Two helices on a tRNA deaminase: reading a minibinder edit by edit

The target is tRNA-specific adenosine deaminase, an enzyme that converts adenosine to inosine in tRNA. The binder is a minibinder of 90 residues, and its two helices make the contacts discussed here.

Target sequence: MKLPSSVDRQFIQQALDEANLAAADGEVPVGAVVVRQGKVIATGRNAPIRLNDPSAHAEILALRAAGMALANYRLDDCTLYVTLEPCPMCMAAISHARIARVVFAAPDPRAGACGGAIDLNRAPWHHHSVVVDTGPCEQEAAELLRHFFQEKR

Starting design: MSELEKLLLQLKILYQTRFAVHRTTTMAEEDELDAIDAEEEREGGGKKAKKKAKKKIKAVDAKFDAINKARGAVFNKLEAELLAKIAALQ

Backbone model:
Amino acid sequence: MKLPSSVDRQFIQQALDEANLAAADGEVPVGAVVVRQGKVIATGRNAPIRLNDPSAHAEILALRAAGMALANYRLDDCTLYVTLEPCPMCMAAISHARIARVVFAAPDPRAGACGGAIDLNRAPWHHHSVVVDTGPCEQEAAELLRHFFQEKR
Amino acid sequence: MSELEKLLLQLKILYQTRFAVHRTTTMAEEDELDAIDAEEEREGGGKKAKKKAKKKIKAVDAKFDAINKARGAVFNKLEAELLAKIAALQ
Repeated sequence: MKLPSSVDRQFIQQALDEANLAAADGEVPVGAVVVRQGKVIATGRNAPIRLNDPSAHAEILALRAAGMALANYRLDDCTLYVTLEPCPMCMAAISHARIARVVFAAPDPRAGACGGAIDLNRAPWHHHSVVVDTGPCEQEAAELLRHFFQEKR
Repeated sequence: MSELEKLLLQLKILYQTRFAVHRTTTMAEEDELDAIDAEEEREGGGKKAKKKAKKKIKAVDAKFDAINKARGAVFNKLEAELLAKIAALQ
């Protein structure tokens, strides 16, 4: 039996590596990885400035890459690991992709859709439920975001 | 429920509790920052108002850096204790 924090920590750490790359690019440091059958099949990092695309969140880019890797828009057996609580746009995309489980590290009380600002997983028009867990590395993810914004102001 | 399953449930509850506490702290921090922004706007947004706001923002940053460090230390210790108990069963 696997330890929940040890397996999730491995994949959240890889998402944190992507978040650090986003920070190096001058982007808000959010990173994501898609895992299937214990293997990372896709990654993404926040890039709305670099790509001139307001929807280019880490989650969206990781989902797109996973769809290409599997040649399928349905990601039924996949877990998404992300360093920040998904916003409403990303949570809808995650649901549309039929992601089985989302694990996120840091809360987003201003824009989070998994209990931070709202909870879209409990919306009455929602036809696919995603298992949503908070994972390890919350402090590391939150501090990365706080340092980024502290430097910008 | 096995001893291992009980410990894994405690770990899940610990993570849920940490999320709730962190969310509350982050909301309080954002409320303080929003209040500073609103005061700057009411004062016209000139150089003097911006300098005053910058000083207040630095104070908020220091306050919440300390709060977040103390919270992290508590939850990290509790997590480590649970993980050690889980490892001892394996």

In the starting model, helix 1 of the binder runs along the target's proline- and glycine-rich loops. Binder F19, H22, R23, T26 and M27 sit around target P107, P109 and G116, and binder R18 reaches target G135 and E138. Further along, binder E29 pairs with target R146, while binder E30 and D34 pair with target R110. Helix 2 covers a more polar, arginine-bearing surface: binder I57 and D61 meet target R153, binder D65 pairs with target R146 and hydrogen-bonds to target Q150, and the backbone of binder N68 hydrogen-bonds to target Q139.

The structures are models, and the direction of each change in binding is likewise a computational prediction that no experiment has confirmed. Each variant below is compared with the best sequence so far, the parent sequence.

1. The first variant carries two edits, L11F on helix 1 and I57M on helix 2. In the parent sequence, L11 rests against target P4 near the target's N-terminus, and I57 covers part of target R153. Both edits swap one hydrophobic side chain for another of different shape. The pair is predicted to be harmful, and the parent sequence stays as it was. The model finds no placement it trusts for this variant, so there are no new contacts to explain the result, and the two edits cannot be told apart.

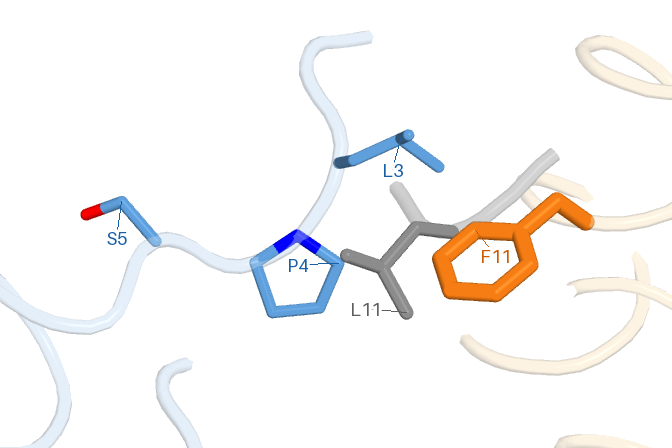
Close-up of L11F with target residues L3, P4 and S5; the old side chain is gray, the new one orange and the target's residues blue. Dashes in these pictures mark polar contacts in a single prediction; only those that persist from model to model count as bonds in the text.

2. Next come L8M on helix 1 and D65Y on helix 2. L8 only grazes target P4. D65 does more: it forms a salt bridge with target R146 and a hydrogen bond to target Q150. By the score this variant is far inferior, and it is not carried forward. Again the model gives no reliable pose. Tyrosine has no negative charge to offer R146, which may be part of the problem, but L8M changes at the same time.

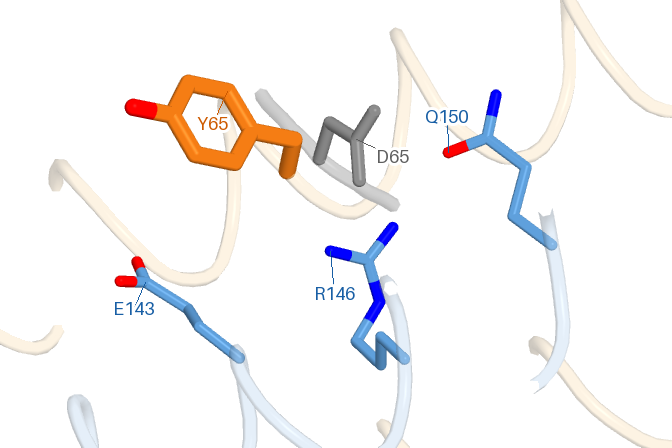
Close-up of D65Y with target residues E143, R146 and Q150.

3. This variant combines T26F on helix 1 with D61F on helix 2. T26 sits against target P109; D61 lies along target Q150 and forms a salt bridge with target R153. The two edits together are predicted to be helpful, and both enter the parent sequence. F26 now covers target P109 and R110, and F61 covers Q150 and R153 without the salt bridge. Some contacts of R18, F19 and R23 also shift. A likely reason is that the larger aromatic rings bury more of the proline and of the arginine's carbon chain, though the gain cannot be split between the edits.

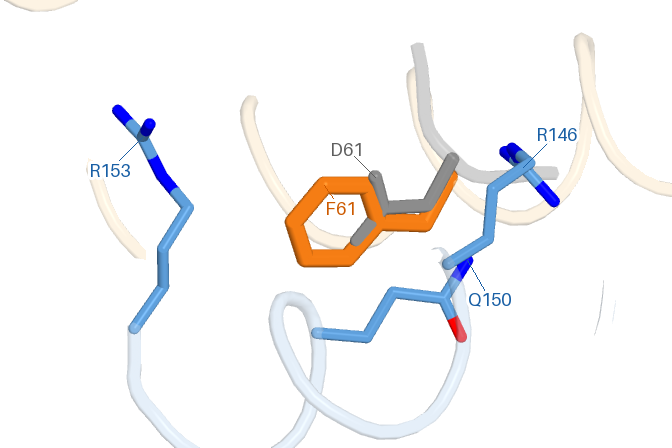
Close-up of D61F with target residues R146, Q150 and R153.

4. D37A and I57V are tried together. D37, on helix 1, forms a salt bridge with target R153, and I57, on helix 2, lightly touches the same arginine. The variant is inferior by the score, so the parent sequence is kept. Neither A37 nor V57 holds a steady contact with the target, and binder F19 loses its contact with target E85. The loss of the negative charge facing R153 probably matters, but the smaller side chain at 57 may contribute too.

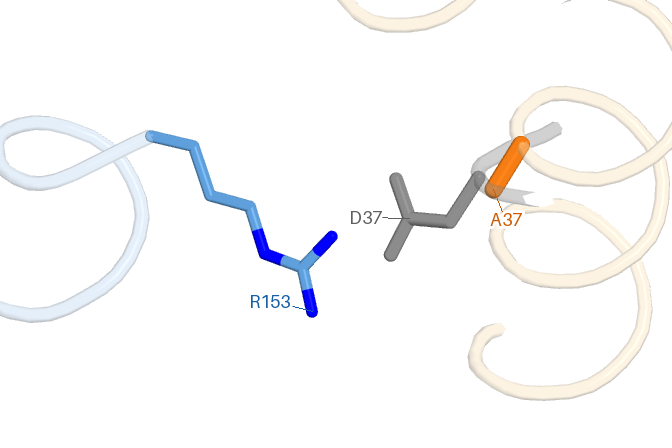
Close-up of D37A with target residue R153.

5. Here the edits are E29P on helix 1 and F61M on helix 2. E29 forms a salt bridge with target R146, and F61 packs against target Q150 and R153. The prediction is strongly harmful, and neither edit is kept. No dependable pose emerges. Proline is a poor fit inside a helix and cannot replace glutamate's charge, so E29P is a plausible culprit, but this variant does not isolate it from F61M.

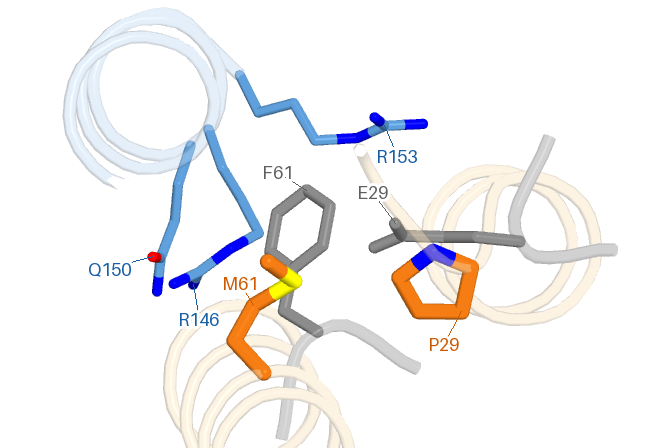
Close-up of F61M and E29P with target residues R146, Q150 and R153.

6. A single edit, L83Q, falls near the end of helix 2, where L83 just brushes target L3. It is predicted to be harmless: the score hardly moves, and the parent sequence is unchanged. Q83 makes an equally light contact, now with target P4, and binder K12 lets go of target M1. Little was resting on this side chain, which probably explains why a polar replacement costs so little.

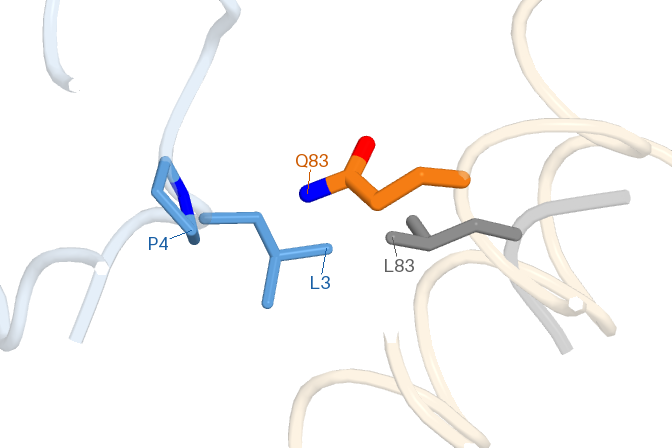
Close-up of L83Q with target residues L3 and P4.

7. N68F is another single edit, in the middle of helix 2. N68 makes only slight contact with target Q139 and R146. The variant is superior by the score, and F68 joins the parent sequence. The new ring packs against target R146. Because nothing else was changed, the predicted gain belongs to this edit, and it fits the way aromatic rings tend to sit well against arginine side chains.

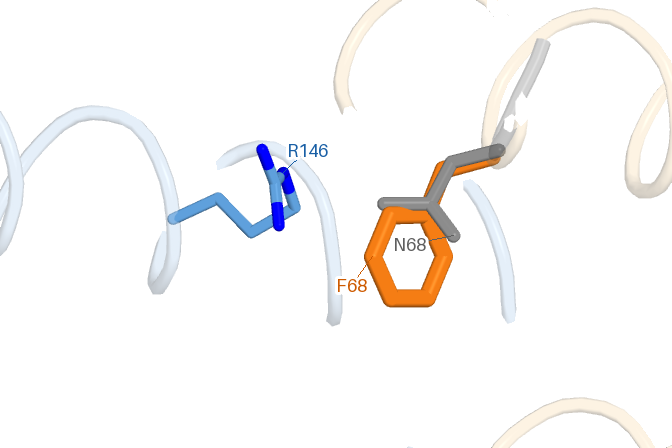
Close-up of N68F with target residue R146.

8. D65Y returns, this time alone and in the updated parent sequence. D65 still has its salt bridge with target R146 and its hydrogen bond to target Q150. On its own the edit is predicted to be very harmful, and D65 stays. Y65 merely skims target E143 and R146, and binder N76 loses its hydrogen bond to target Q139. Tyrosine is bulkier and uncharged, so the likely cost is the lost charge pairing with R146.

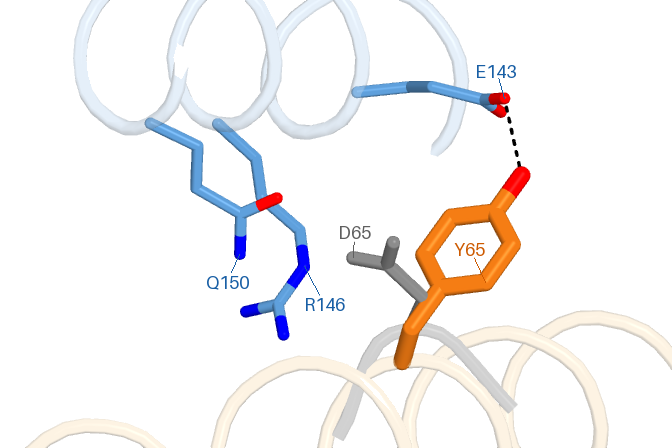
Close-up of D65Y in the updated parent sequence, with target residues E143, R146 and Q150.

9. Two helix 2 edits come next, I57Q and F61T. I57 packs on target R153, and F61 covers both R153 and target Q150. Together they are predicted to do great harm, so the parent sequence keeps I57 and F61. The model does not settle on a credible pose. Both replacements are more polar and T61 is much smaller, so lost hydrophobic cover over R153 is a reasonable guess, with the blame undivided.

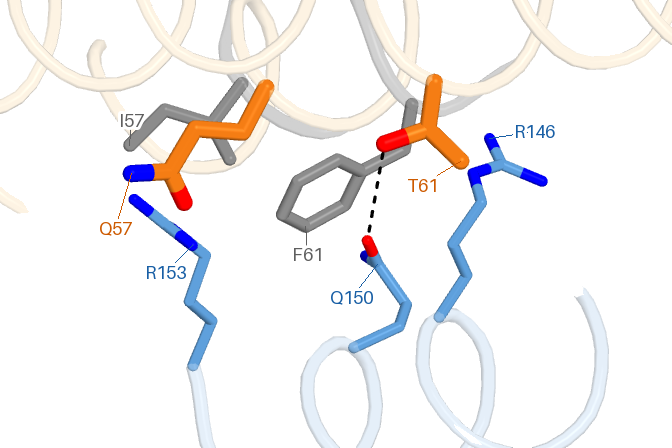
Close-up of F61T and I57Q with target residues R146, Q150 and R153.

10. Three edits are made at once: R18M and F19A on helix 1, and D65E on helix 2. R18 hydrogen-bonds through its side chain to the backbone of target G135 and lies against target E138. F19 packs among target E85, F104, P107, G115 and G116. D65 holds target R146 and Q150. The outcome is roughly neutral, and the parent sequence stands. M18 scarcely meets E138, and A19 keeps only P107. E65 retains the salt bridge with R146, gains a hydrogen bond to target H147 and lies near the like-charged target E143. Binder E5, K12 and Y15 pick up contacts with target L3, P4 and P136, which may offset some of the losses.

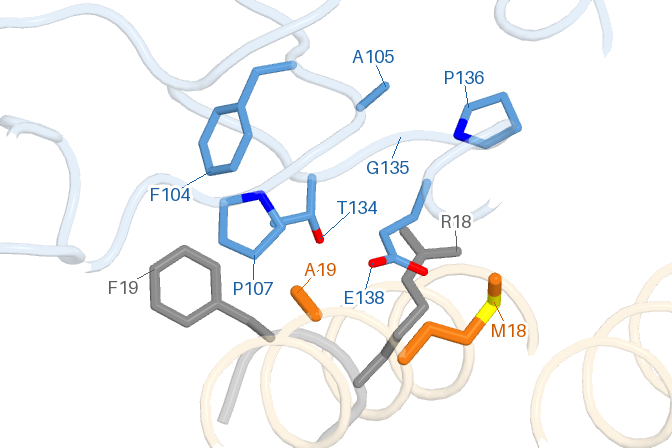
Close-up of F19A and R18M with target residues F104, A105, P107, T134, G135, P136 and E138.

11. Now D65E is made alone. The starting point is the same: D65 pairs with target R146 and hydrogen-bonds to target Q150. This variant is far inferior by the score, and aspartate remains. E65 keeps the salt bridge with R146 but loses the hydrogen bond to Q150 and again sits near target E143. Binder R18 gains a salt bridge with target E138, while binder N76 loses its hydrogen bond to target Q139. The repulsion from E143 may hurt, but it was also present in the previous, neutral variant, so the contacts do not explain why the two differ.

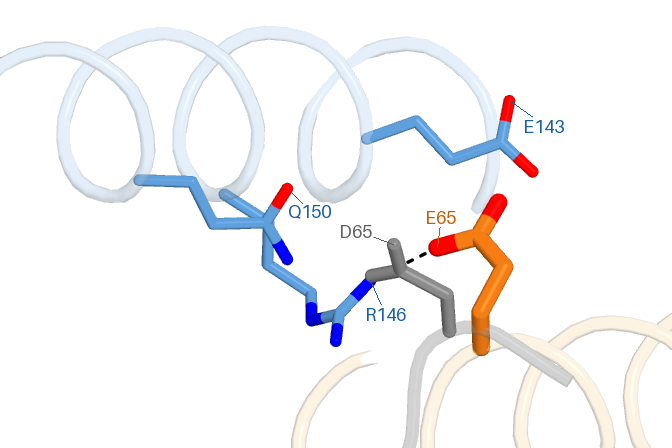
Close-up of D65E with target residues E143, R146 and Q150.

12. This variant brings E29D on helix 1 together with F61I and F68G on helix 2. E29 forms a salt bridge with target R146, F61 packs on target Q150 and R153, and F68 packs on R146. The set is predicted to be severely harmful, and all three edits are dropped. No trustworthy pose is available. Two aromatic rings are lost at once, one of them to glycine, which has no side chain to cover anything; that may weigh heavily, but the share of each edit is unknown.

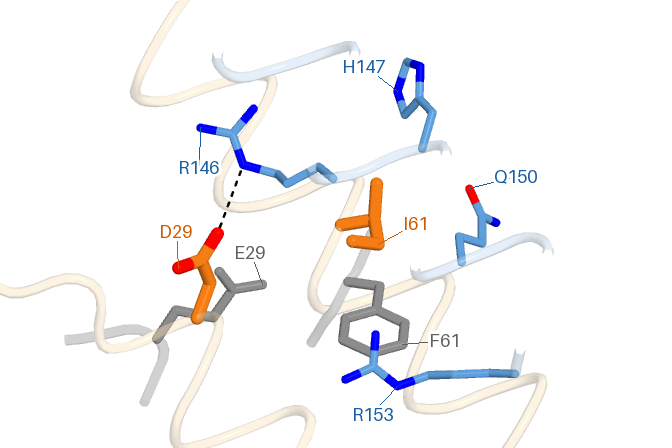
Close-up of F61I and E29D with target residues R146, H147, Q150 and R153.

13. R71K is a lone edit on helix 2, at a position with no steady contact with the target. It is predicted to be harmless, with a score about level with the parent sequence, which stays unchanged. K71 makes no steady contact either. The positive charge is preserved and nothing at the interface depends on it here, so a flat result is unsurprising.

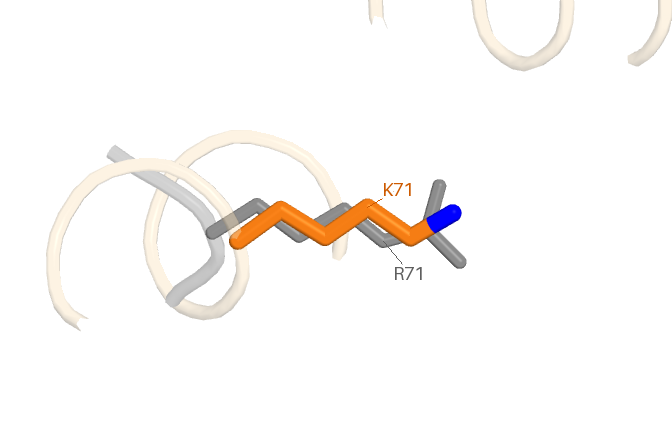
Close-up of R71K, with no target residue close enough to be drawn.

14. E30S, on helix 1, removes the partner of a salt bridge with target R110. Even so, the score stays about the same, and the edit is not carried forward. S30 barely reaches R110. The model therefore treats this charge pair as expendable, perhaps because it adds little beyond the neighboring contacts.

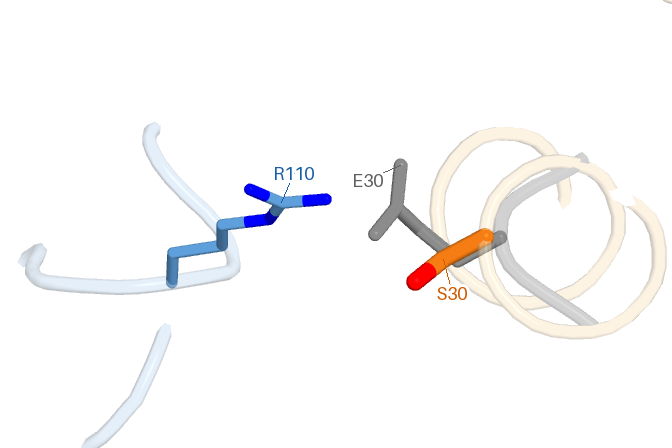
Close-up of E30S with target residue R110.

15. L11R and F26W both alter helix 1. L11 packs on target L3, and F26 packs on target P109. Predicted binding becomes much worse, so leucine and phenylalanine stay. R11 finds no steady contact, while W26 still packs on P109 and adds target L145. Binder R18 trades its hydrogen bond to the backbone of target G135 for a salt bridge with target E138. Putting a charge where a hydrophobic side chain met L3 may be costly, but the bulkier tryptophan could equally be at fault.

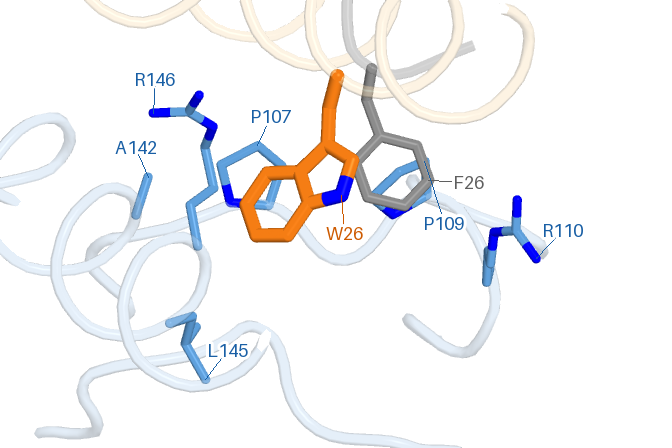
Close-up of F26W with target residues P107, P109, R110, A142, L145 and R146.

16. Three edits again: L11F and R23Y on helix 1, F64L on helix 2. L11 packs on target L3. R23 lies on target P109 and hydrogen-bonds through its side chain to the backbone of target G116. F64 lightly touches target R146. The trio is predicted to be badly harmful, and the parent sequence is retained. With no pose to rely on, the contacts are silent. Tyrosine lacks arginine's charge and reach, so the loss of R23 is one possible cause among three.

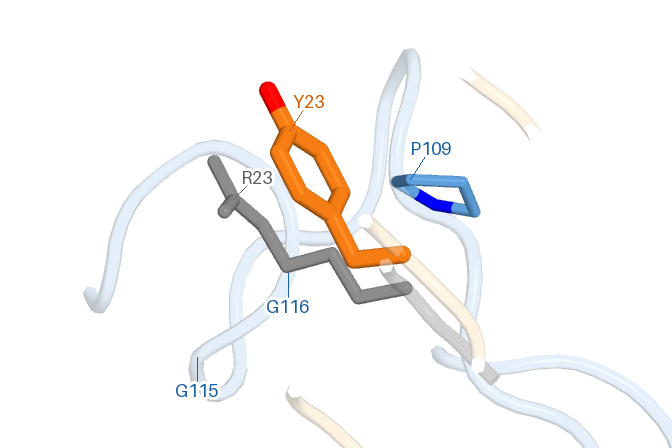
Close-up of R23Y with target residues P109, G115 and G116.

17. L8Q and T25I on helix 1 are combined with A80D on helix 2. L8 packs on target L3; T25 and A80 have no steady contact with the target. The variant is superior by the score, and all three edits join the parent sequence. None of the new side chains makes a steady contact. Elsewhere, binder R71 gains a salt bridge with target E138, a favorable pairing of opposite charges. That may help, but the contacts do not show which edit is responsible.

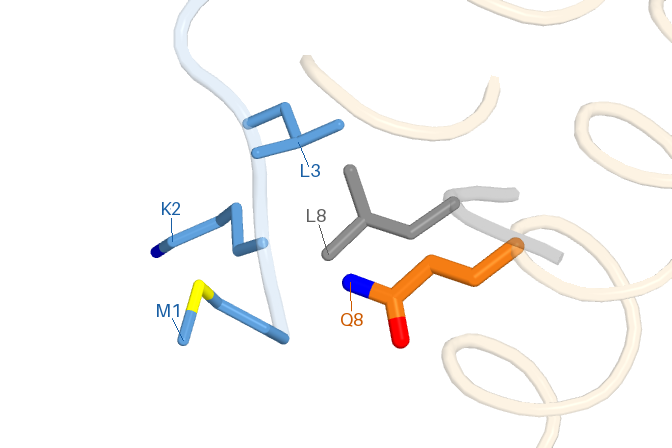
Close-up of L8Q with target residues M1, K2 and L3.

This last sequence is the overall best, and it is predicted to be far better than the starting design. It carries L8Q, T25I, T26F, D61F, N68F and A80D.

Final design: MSELEKLQLQLKILYQTRFAVHRTIFMAEEDELDAIDAEEEREGGGKKAKKKAKKKIKAVFAKFDAIFKARGAVFNKLEDELLAKIAALQ

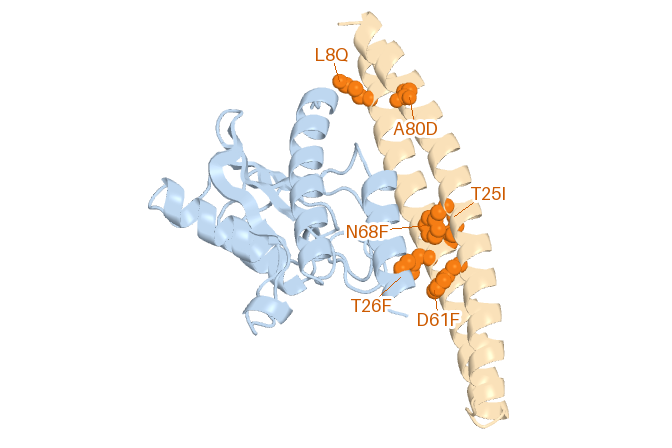
The whole final complex, with the target pale blue, the binder pale orange and the side chains that differ from the start shown as orange spheres.

What does this target want from a binder? The predictions favor a helix 2 that meets target R146, Q150 and R153 with both aromatic cover and negative charge. Position 68 gives the clearest lesson, since phenylalanine against R146 helps on its own. Phenylalanine at 61 arrives in a helpful pair, and methionine, threonine and isoleucine there all appear in harmful combinations, so it is worth keeping, though never tested alone. Position 65 favors aspartate: tyrosine and glutamate are each very harmful alone, although glutamate is tolerated alongside R18M and F19A. Keeping I57, E29 and D37 is also the safer choice, because every change tried there falls in a losing combination.

On helix 1, the predictions favor a phenylalanine at 26 over target P109 and an arginine at 23 that reaches the loop backbone, with the evidence again coming from combined edits. L11 is best left hydrophobic and unchanged. F19 and R18 make many contacts, yet the one variant that trims both comes out neutral, so their importance remains open. E30 and L83 tolerate polar replacements, and R71 tolerated lysine before its salt bridge with target E138 appeared.

The things to avoid are losing the negative charge at 65, placing proline at 29, and stripping hydrophobic cover from target R153. A contact in a model is a clue to its value, not proof of it.